The target is the bacterial putative 2'-deoxynucleoside 5'-phosphate N-hydrolase 1.

Target sequence: MNIYFSCSITGGRNDQQIYQKMVEFMVARGHEVLTAHLSKADILEDERVISPLEVYQRDVKWVDQCDVLIAEVSTPSHGVGYEIALALLQEKPVLCCYQSGHTVSKMILGNTHPTLSLYAYQDAQDVLGELDRYLRALEISA

Starting minibinder: GDEDLSPEEREFRAMMRSFAQEMKKYPKNKAAENARSVLAALAYAIGDEFYELAESFVDWYLADRDFDAFLASS

Here is the predicted structure of the unmutated complex.
Amino acid sequence: MNIYFSCSITGGRNDQQIYQKMVEFMVARGHEVLTAHLSKADILEDERVISPLEVYQRDVKWVDQCDVLIAEVSTPSHGVGYEIALALLQEKPVLCCYQSGHTVSKMILGNTHPTLSLYAYQDAQDVLGELDRYLRALEISA
Amino acid sequence: GDEDLSPEEREFRAMMRSFAQEMKKYPKNKAAENARSVLAALAYAIGDEFYELAESFVDWYLADRDFDAFLASS
């Protein structure tokens, strides 16, 4: 499947290792991750070489092309929220993952949109197991 | 004026303007069915204090009113 992976690139790097593991896992399972560059440790330096308009147009196009949006929502981000909203408007499947024990906005936790799924994970192994289950279930339902 | 707005309010208005353009690409009944849940995701990004403004936008949009007029009045 074509996957849009959404995560914070301006809110901090504390979870960069988990982002990288999630992207690597999905690629290893044969999925096309449109936003794979977001898991890189030097993403802020890479993004500075293109204009804000080019970033916006690219990301909107990738949301349009994706079969599913996978978001890590532990760290609040304007871009992540916008991309989730855009995917939900298009009625695409969205999985929001967050670390158990983190305070996550009620706007995500209380969101009852029919194509939105939530998962609170304990560690990387936990979230990778949920990714495998979730993505396999989507492929079977297709 | 727009110069008097906080950085957070400017960002919210910019996001709402961009999102309204994306909404116009879809039939209004599809956007209306999803609008509140969609705008809750936008409020997540900006701050819960902007949720009421996002909700007012939904009501404005469902009433078939111009989005630029909404921004001017809010």
């Amino acid at each position: 499947m074509n996957i849009y992976f959404s995560c914070s690139i301006t809110g901090g790097r504390n979870d960069q290792q988990i982002y990288q593991k999630m992207v690597e896992f999905m690629v290893a399972r044969g999925h096309e991750v449109l936003t794979a560059h977001l898991s890189k440790a030097d993403i802020l330096e890479d993004e500075r070489v293109i204009s804000p308009l080019e970033v916006y147009q690219r990301d909107v196009k990738w949301v349009d092309q994706c079969d599913v949006l996978i978001a890590e929502v532990s760290t609040p981000s304007h871009g992540v929220g916008y991309e989730i909203a855009l995917a939900l408007l298009q009625e695409k499947p969205v999985l929001c993952c967050y670390q158990s024990g983190h305070t996550v906005s009620k706007m995500i936790l209380g969101n009852t949109h029919p194509t939105l799924s939530l998962y609170a994970y304990q560690d990387a192994q936990d979230v990778l197991g949920e990714l495998d289950r979730y993505l396999r279930a989507l492929e079977i339902s297709a | 004026g727009d110069e008097d707005l906080s950085p957070e309010e400017r960002e919210f208005r910019a996001m709402m303007r961009s999102f309204a353009q994306e909404m116009k690409k879809y039939p209004k009944n599809k956007a209306a069915e999803n609008a509140r849940s969609v705008l809750a995701a936008l409020a997540y990004a900006i701050g819960d204090e902007f949720y009421e403004l996002a909700e007012s936008f939904v009501d404005w949009y469902l009433a078939d009113r111009d989005f630029d007029a909404f921004l001017a009045s809010s």

Every structure and outcome here is a computed prediction, and none has been checked by experiment.

Will F50->D let the binder engage the target more strongly? No, the prediction is weaker binding, and the starting design remains the running best. F50, in the binder's third helix, makes no steady target contact, yet with aspartate there the complex cannot be modelled reliably. Perhaps the ring supports the binder's own fold.

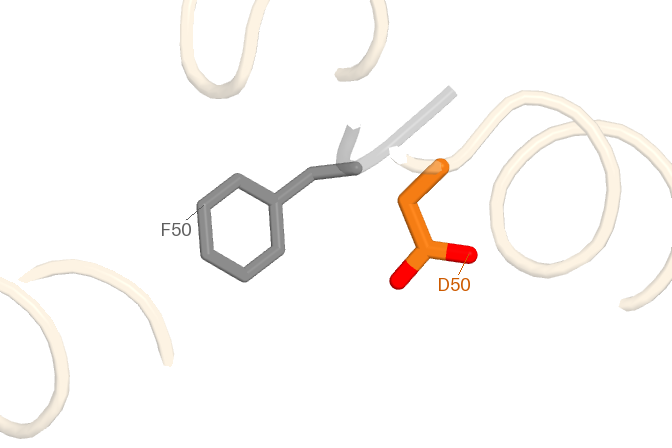
F50->D laid onto the earlier pose, with the old side chain gray and the new one orange; target residues, blue in these close-ups, are too distant to draw. These views use one predicted model apiece and draw its polar contacts as dashes; some don't hold up in repeat predictions, and the text doesn't count them.

How does N34->D change affinity? It probably leaves it unchanged, and the edit is dropped. In the binder's second helix, N34 hydrogen-bonds to target E91 and H113. Aspartate loses those bonds but still rests against H113, which suggests they contribute little.

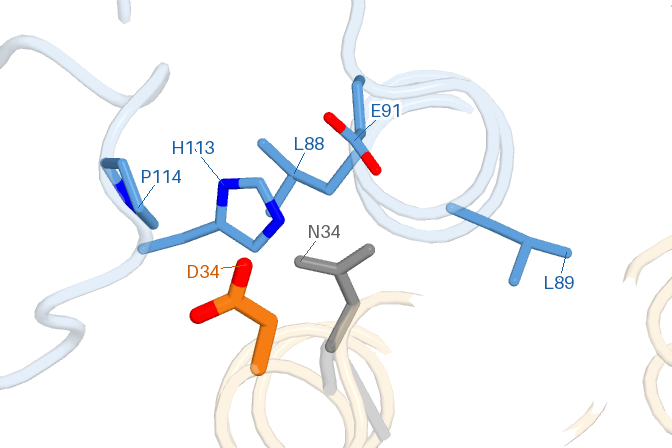
N34->D with target L88, L89, E91, H113 and P114.

Does S37->D compromise binding? No, it is predicted to strengthen it, giving a new running best. Serine, in the second helix, makes a backbone hydrogen bond to target N111 and touches H113. Aspartate keeps both and adds hydrogen bonds to T112 and to the backbone of T112 and H113. A carboxylate is a good acceptor, which likely suits this loop.

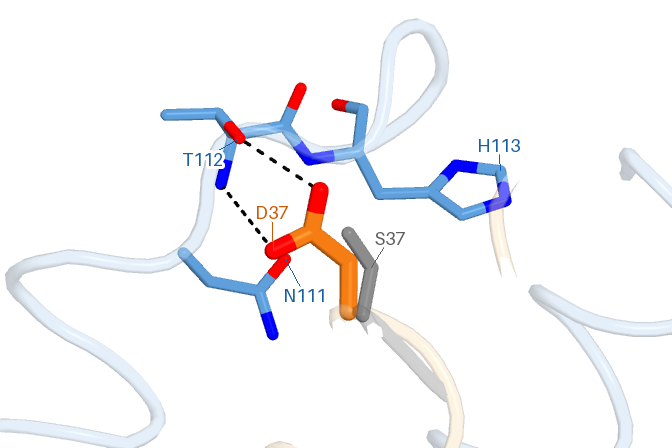
S37->D with target N111, T112 and H113.

Will A45->G make the binder hold on more strongly? Yes, in the prediction, and glycine is carried forward. Alanine, late in the second helix, sits against target P76, S77 and H78, while glycine only grazes S77, H78 and G81. Removing the methyl group may relieve crowding.

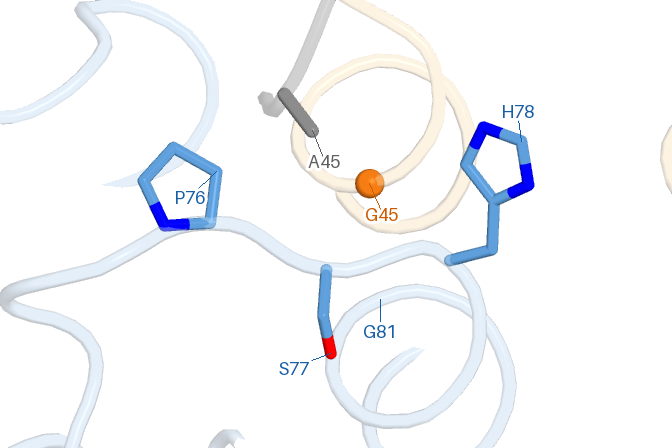
A45->G with target P76, S77, H78 and G81.

What does S18->D do to affinity? Probably very little, so serine stays. In the binder's first helix, S18 touches and hydrogen-bonds to target Y82. The aspartate meets target Y56 instead, with a backbone hydrogen bond, in what looks like an even trade.

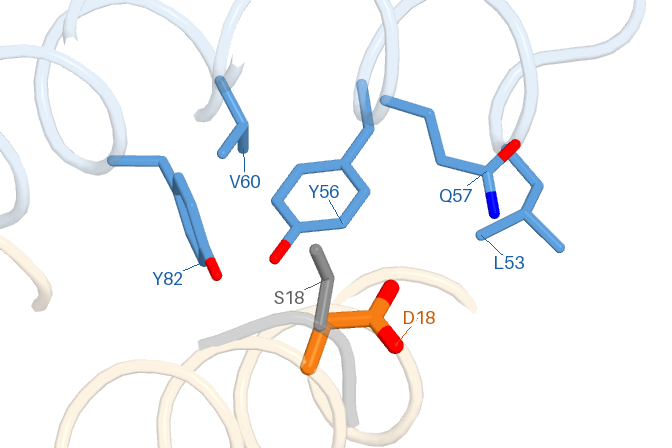
S18->D with target L53, Y56, Q57, V60 and Y82.

Is binding compromised by Y26->P/N34->F? Yes, severely in the prediction, and the pair is discarded. Binder Y26 lies in a loop against target L89 and Q90, and N34 against H113 and P114, but the variant finds no dependable pose. Proline could distort the loop, or phenylalanine could crowd the target.

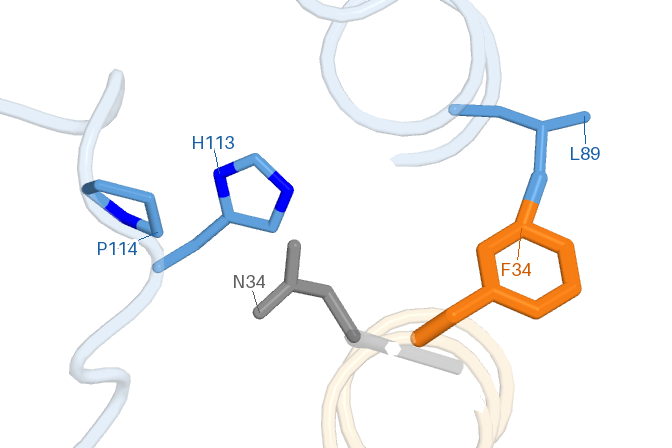
N34->F with target L89, H113 and P114.

Will S18->D/Y51->I let the binder engage more strongly? Yes, binding is predicted to improve, and both edits join the running best. Binder D18 touches target Y82 without serine's hydrogen bond, and isoleucine, in the third helix, takes over tyrosine's contact with target M107. Binder E22 gains a hydrogen bond to target Y56, and binder D48 one to the backbone of target K106. Since S18->D alone changed little, the gain probably depends on isoleucine, a good nonpolar partner for methionine.

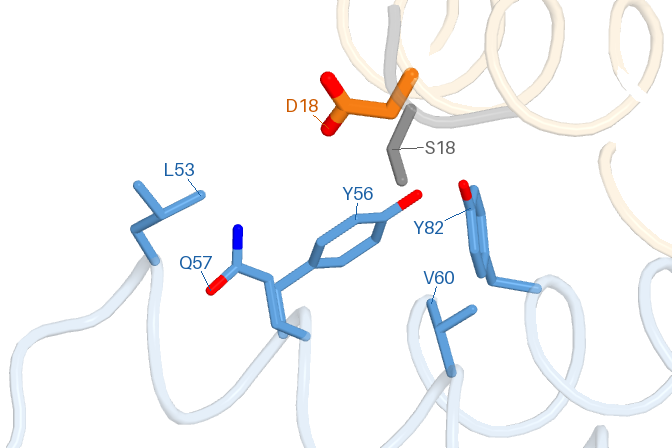
S18->D with target L53, Y56, Q57, V60 and Y82.

How does E8->D affect affinity? It probably stays about the same, and the edit is not kept. Neither acid makes steady target contact from this spot early in the first helix. Binder D48 stops leaning on target S105, at no evident cost.

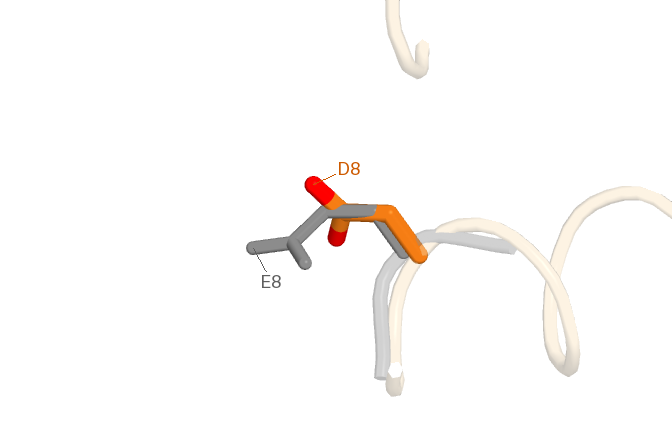
E8->D, with no target residue near enough to draw.

Does E11->D/E33->K/N34->W/D48->R compromise binding? Yes, the predicted loss is large, and the running best stands. Beforehand, binder E11 hydrogen-bonds to target H78, and binder D48 to target S105 and the K106 backbone. Afterwards no reliable pose emerges. Lysine at 33 might be expected to relieve repulsion from target E91, but any benefit is hidden among a shortened acid, a bulky tryptophan beside target H113 and a reversed charge at 48.

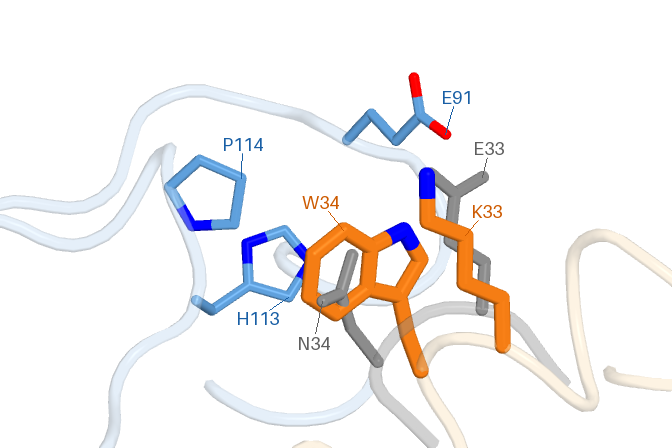
N34->W/E33->K with target E91, H113 and P114.

Will I51->V strengthen the binder's hold? No, the modelled hold is weaker, so isoleucine stays. Valine still touches target M107, but binder D48 loses its packing against target S105 and M107 and its bond to the K106 backbone. Isoleucine's extra carbon may help seat this part of the third helix.

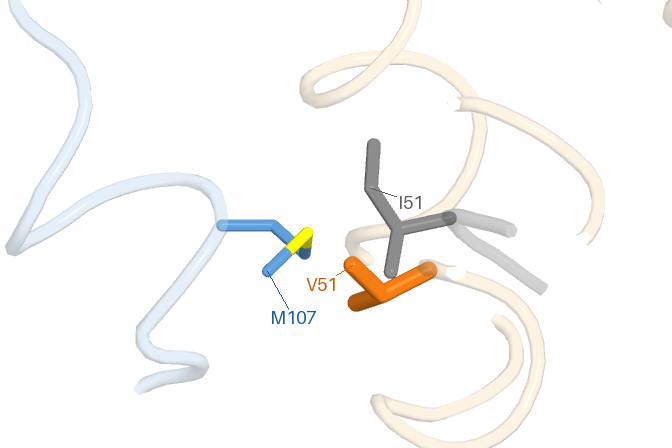
I51->V with target M107.

How does F19->L/M23->I/A41->L/L42->I change affinity? It probably lowers it sharply, and all are rejected. These binder residues, from the first two helices, cover the target helix bearing Y82, I84, A85, L86 and L89. The replacements are nonpolar too, yet give no trustworthy pose, so shape seems to matter. Leucine may not fit where A41 meets target I84 and A85, though no edit is isolated.

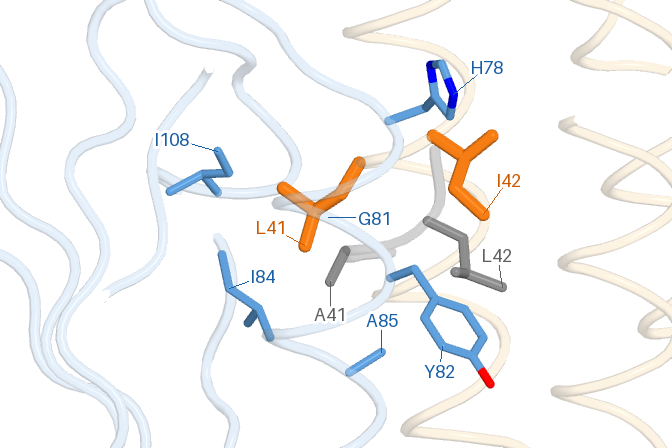
A41->L/L42->I with target H78, G81, Y82, I84, A85 and I108.

Would G45->E/I46->Y compromise binding? Yes, heavily by prediction, and neither is kept. At the end of the binder's second helix, G45 skims target P76, S77 and H78, and I46 rests on H78. The enlarged pair cannot be placed with confidence. Crowding would fit the earlier preference for glycine over alanine, although tyrosine may share the blame.

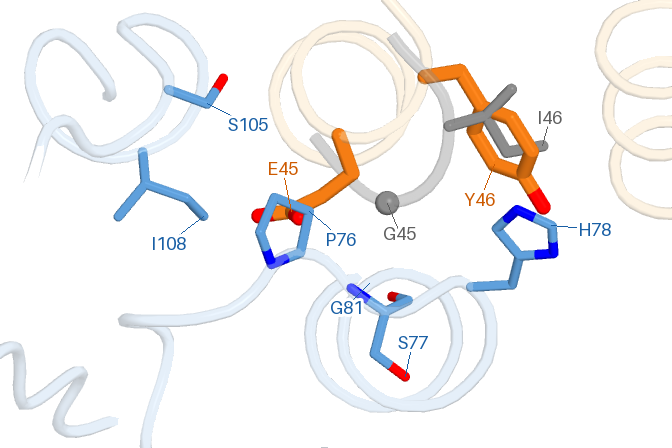
G45->E/I46->Y laid onto the earlier pose, with target P76, S77, H78, G81, S105 and I108.

Will E11->D/V38->F let the binder engage more strongly? No, far less strongly according to the model, and the running best is unchanged. Binder V38, in the second helix, nestles among target A85, L88 and L89, while binder E11 bonds to target H78. The variant has no convincing pose. The ring may be too big, or the shorter acid may fall short of its partner.

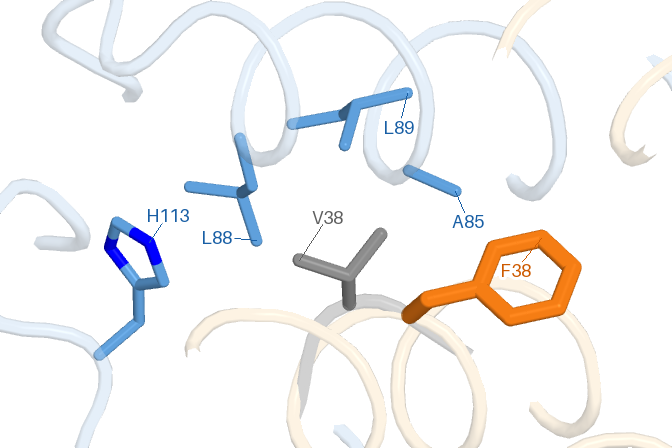
V38->F with target A85, L88, L89 and H113.

How does M15->L/Y26->I change affinity? It probably raises it, and this becomes the running best. In the first helix, leucine keeps methionine's contact with target Y82 but gives up H78. In the loop, isoleucine touches target L89 as tyrosine did. Compact nonpolar side chains may fit these surfaces better, but the contacts do not show which edit helps.

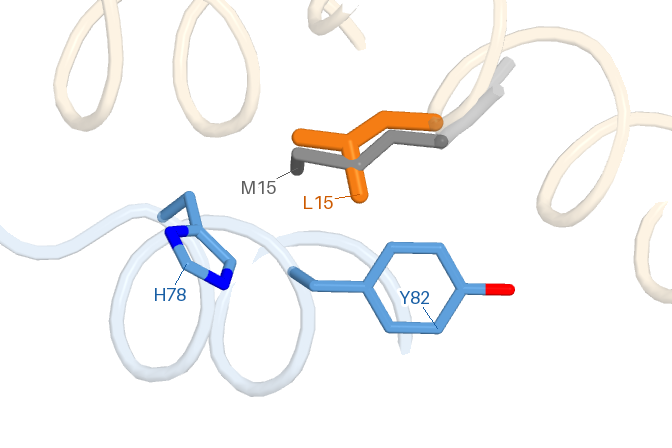
M15->L with target H78 and Y82.

Does N34->R/V38->I compromise binding? Yes, predicted binding falls steeply, and the pair is left behind. Arginine still touches target H113 and P114, and isoleucine adds H113 to valine's partners. Farther away, binder A43 loses target M107, and binder D48 its bond to the target's K106 backbone. The larger side chains may shift the binder, though these losses hardly explain so big a drop.

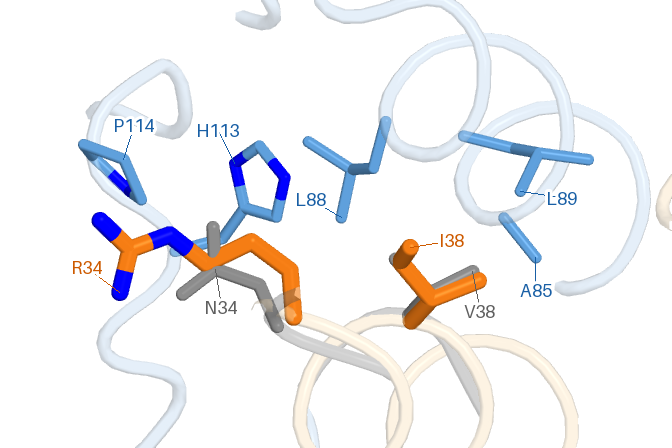
V38->I/N34->R with target A85, L88, L89, H113 and P114.

Will E8->D/R17->K/F19->V/L71->F let the binder engage more strongly? Yes, by prediction, and all are carried forward. Binder F19 spans target Y82, A85, L86 and L89, whereas valine touches only Y82. Binder D8 brushes target H78, and positions 17 and 71 remain without steady contact. Binder E11 moves its hydrogen bond from target H78 to Y56, which binder L15 now also touches and binder E22 releases. The first helix may be resettling, but no single edit can be credited.

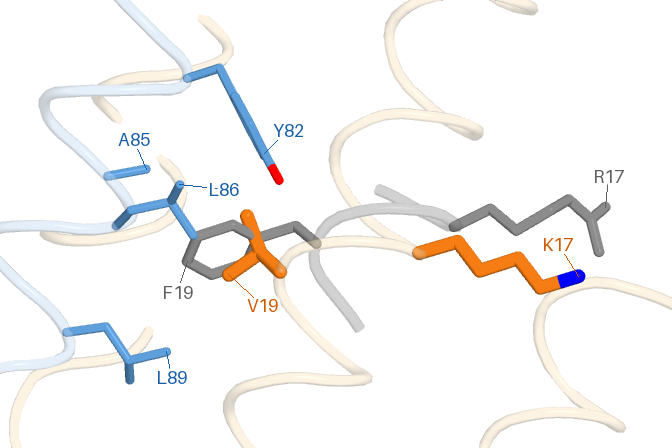
F19->V/R17->K with target Y82, A85, L86 and L89.

What does L15->M/L42->F/A43->V/D48->M do to affinity? It probably lowers it greatly, so the running best holds. Binder L15 and L42 flank target Y82, while binder A43 and D48 touch target M107. No credible pose survives the edits. Added bulk at 42 or 43 could be responsible, as could losing the hydrogen bond from D48 to target S105.

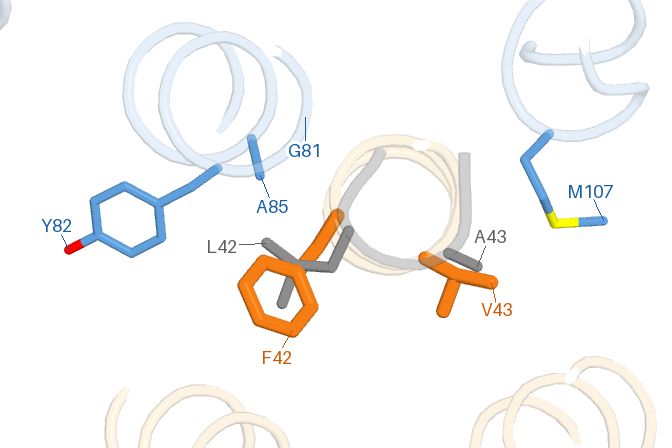
L42->F/A43->V with target G81, Y82, A85 and M107.

Is binding compromised by E22->Q/V38->I? No, it is predicted to be about as strong, and the edits are not adopted. In the first helix, glutamine trades contact with target V60 for glancing ones with Y82, L86 and L89. Isoleucine again adds target H113 to valine's partners. Its tolerance here casts suspicion on arginine in the earlier N34->R/V38->I pair, although the surrounding design has since changed.

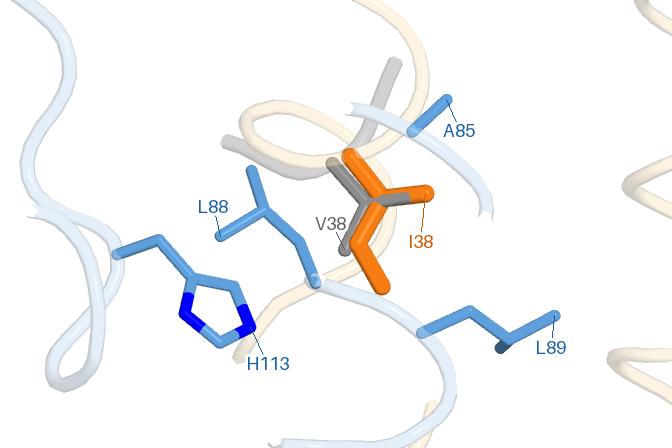
V38->I with target A85, L88, L89 and H113.

The best design overall carries E8->D/M15->L/R17->K/S18->D/F19->V/Y26->I/S37->D/A45->G/Y51->I/L71->F. Its interface is modelled with confidence, and it is predicted to bind far better than the start.

Final sequence: GDEDLSPDEREFRALMKDVAQEMKKIPKNKAAENARDVLAALAYGIGDEFIELAESFVDWYLADRDFDAFFASS

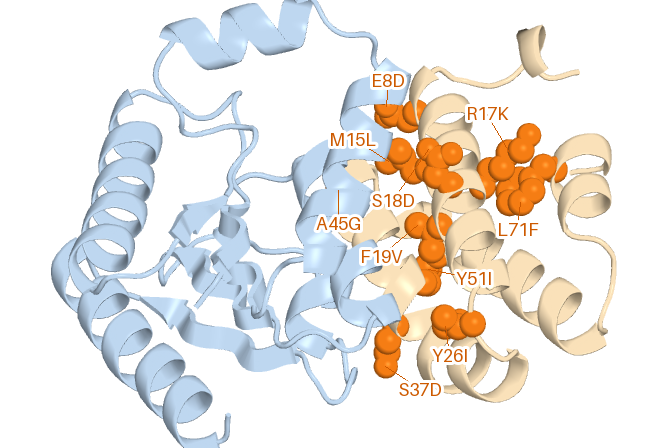
The final complex, with the target pale blue, the binder pale orange and side chains that differ from the start as orange spheres.

What, then, does this target want? The predictions favor modestly sized nonpolar side chains along its helix from Y82 to L89, supplied by binder L15, V19, M23, I26, V38, A41 and L42. Target M107 is met by binder A40, A43 and I51, with isoleucine preferred to valine at 51. Glycine is favored at binder 45, beside Y44, which stays unedited throughout and hydrogen-bonds to the backbone of target V73 and T75.

Around that core, the predictions favor aspartate at binder 37 for the target's N111 to H113 loop, and the best design keeps binder D48 bonded to target S105 and binder E11 to target Y56. They argue against aspartate at binder 50, even though that position makes no steady contact. They also argue against large side chains at binder 34, 38, 41, 42 and 45, a less certain lesson because each of those came with other edits.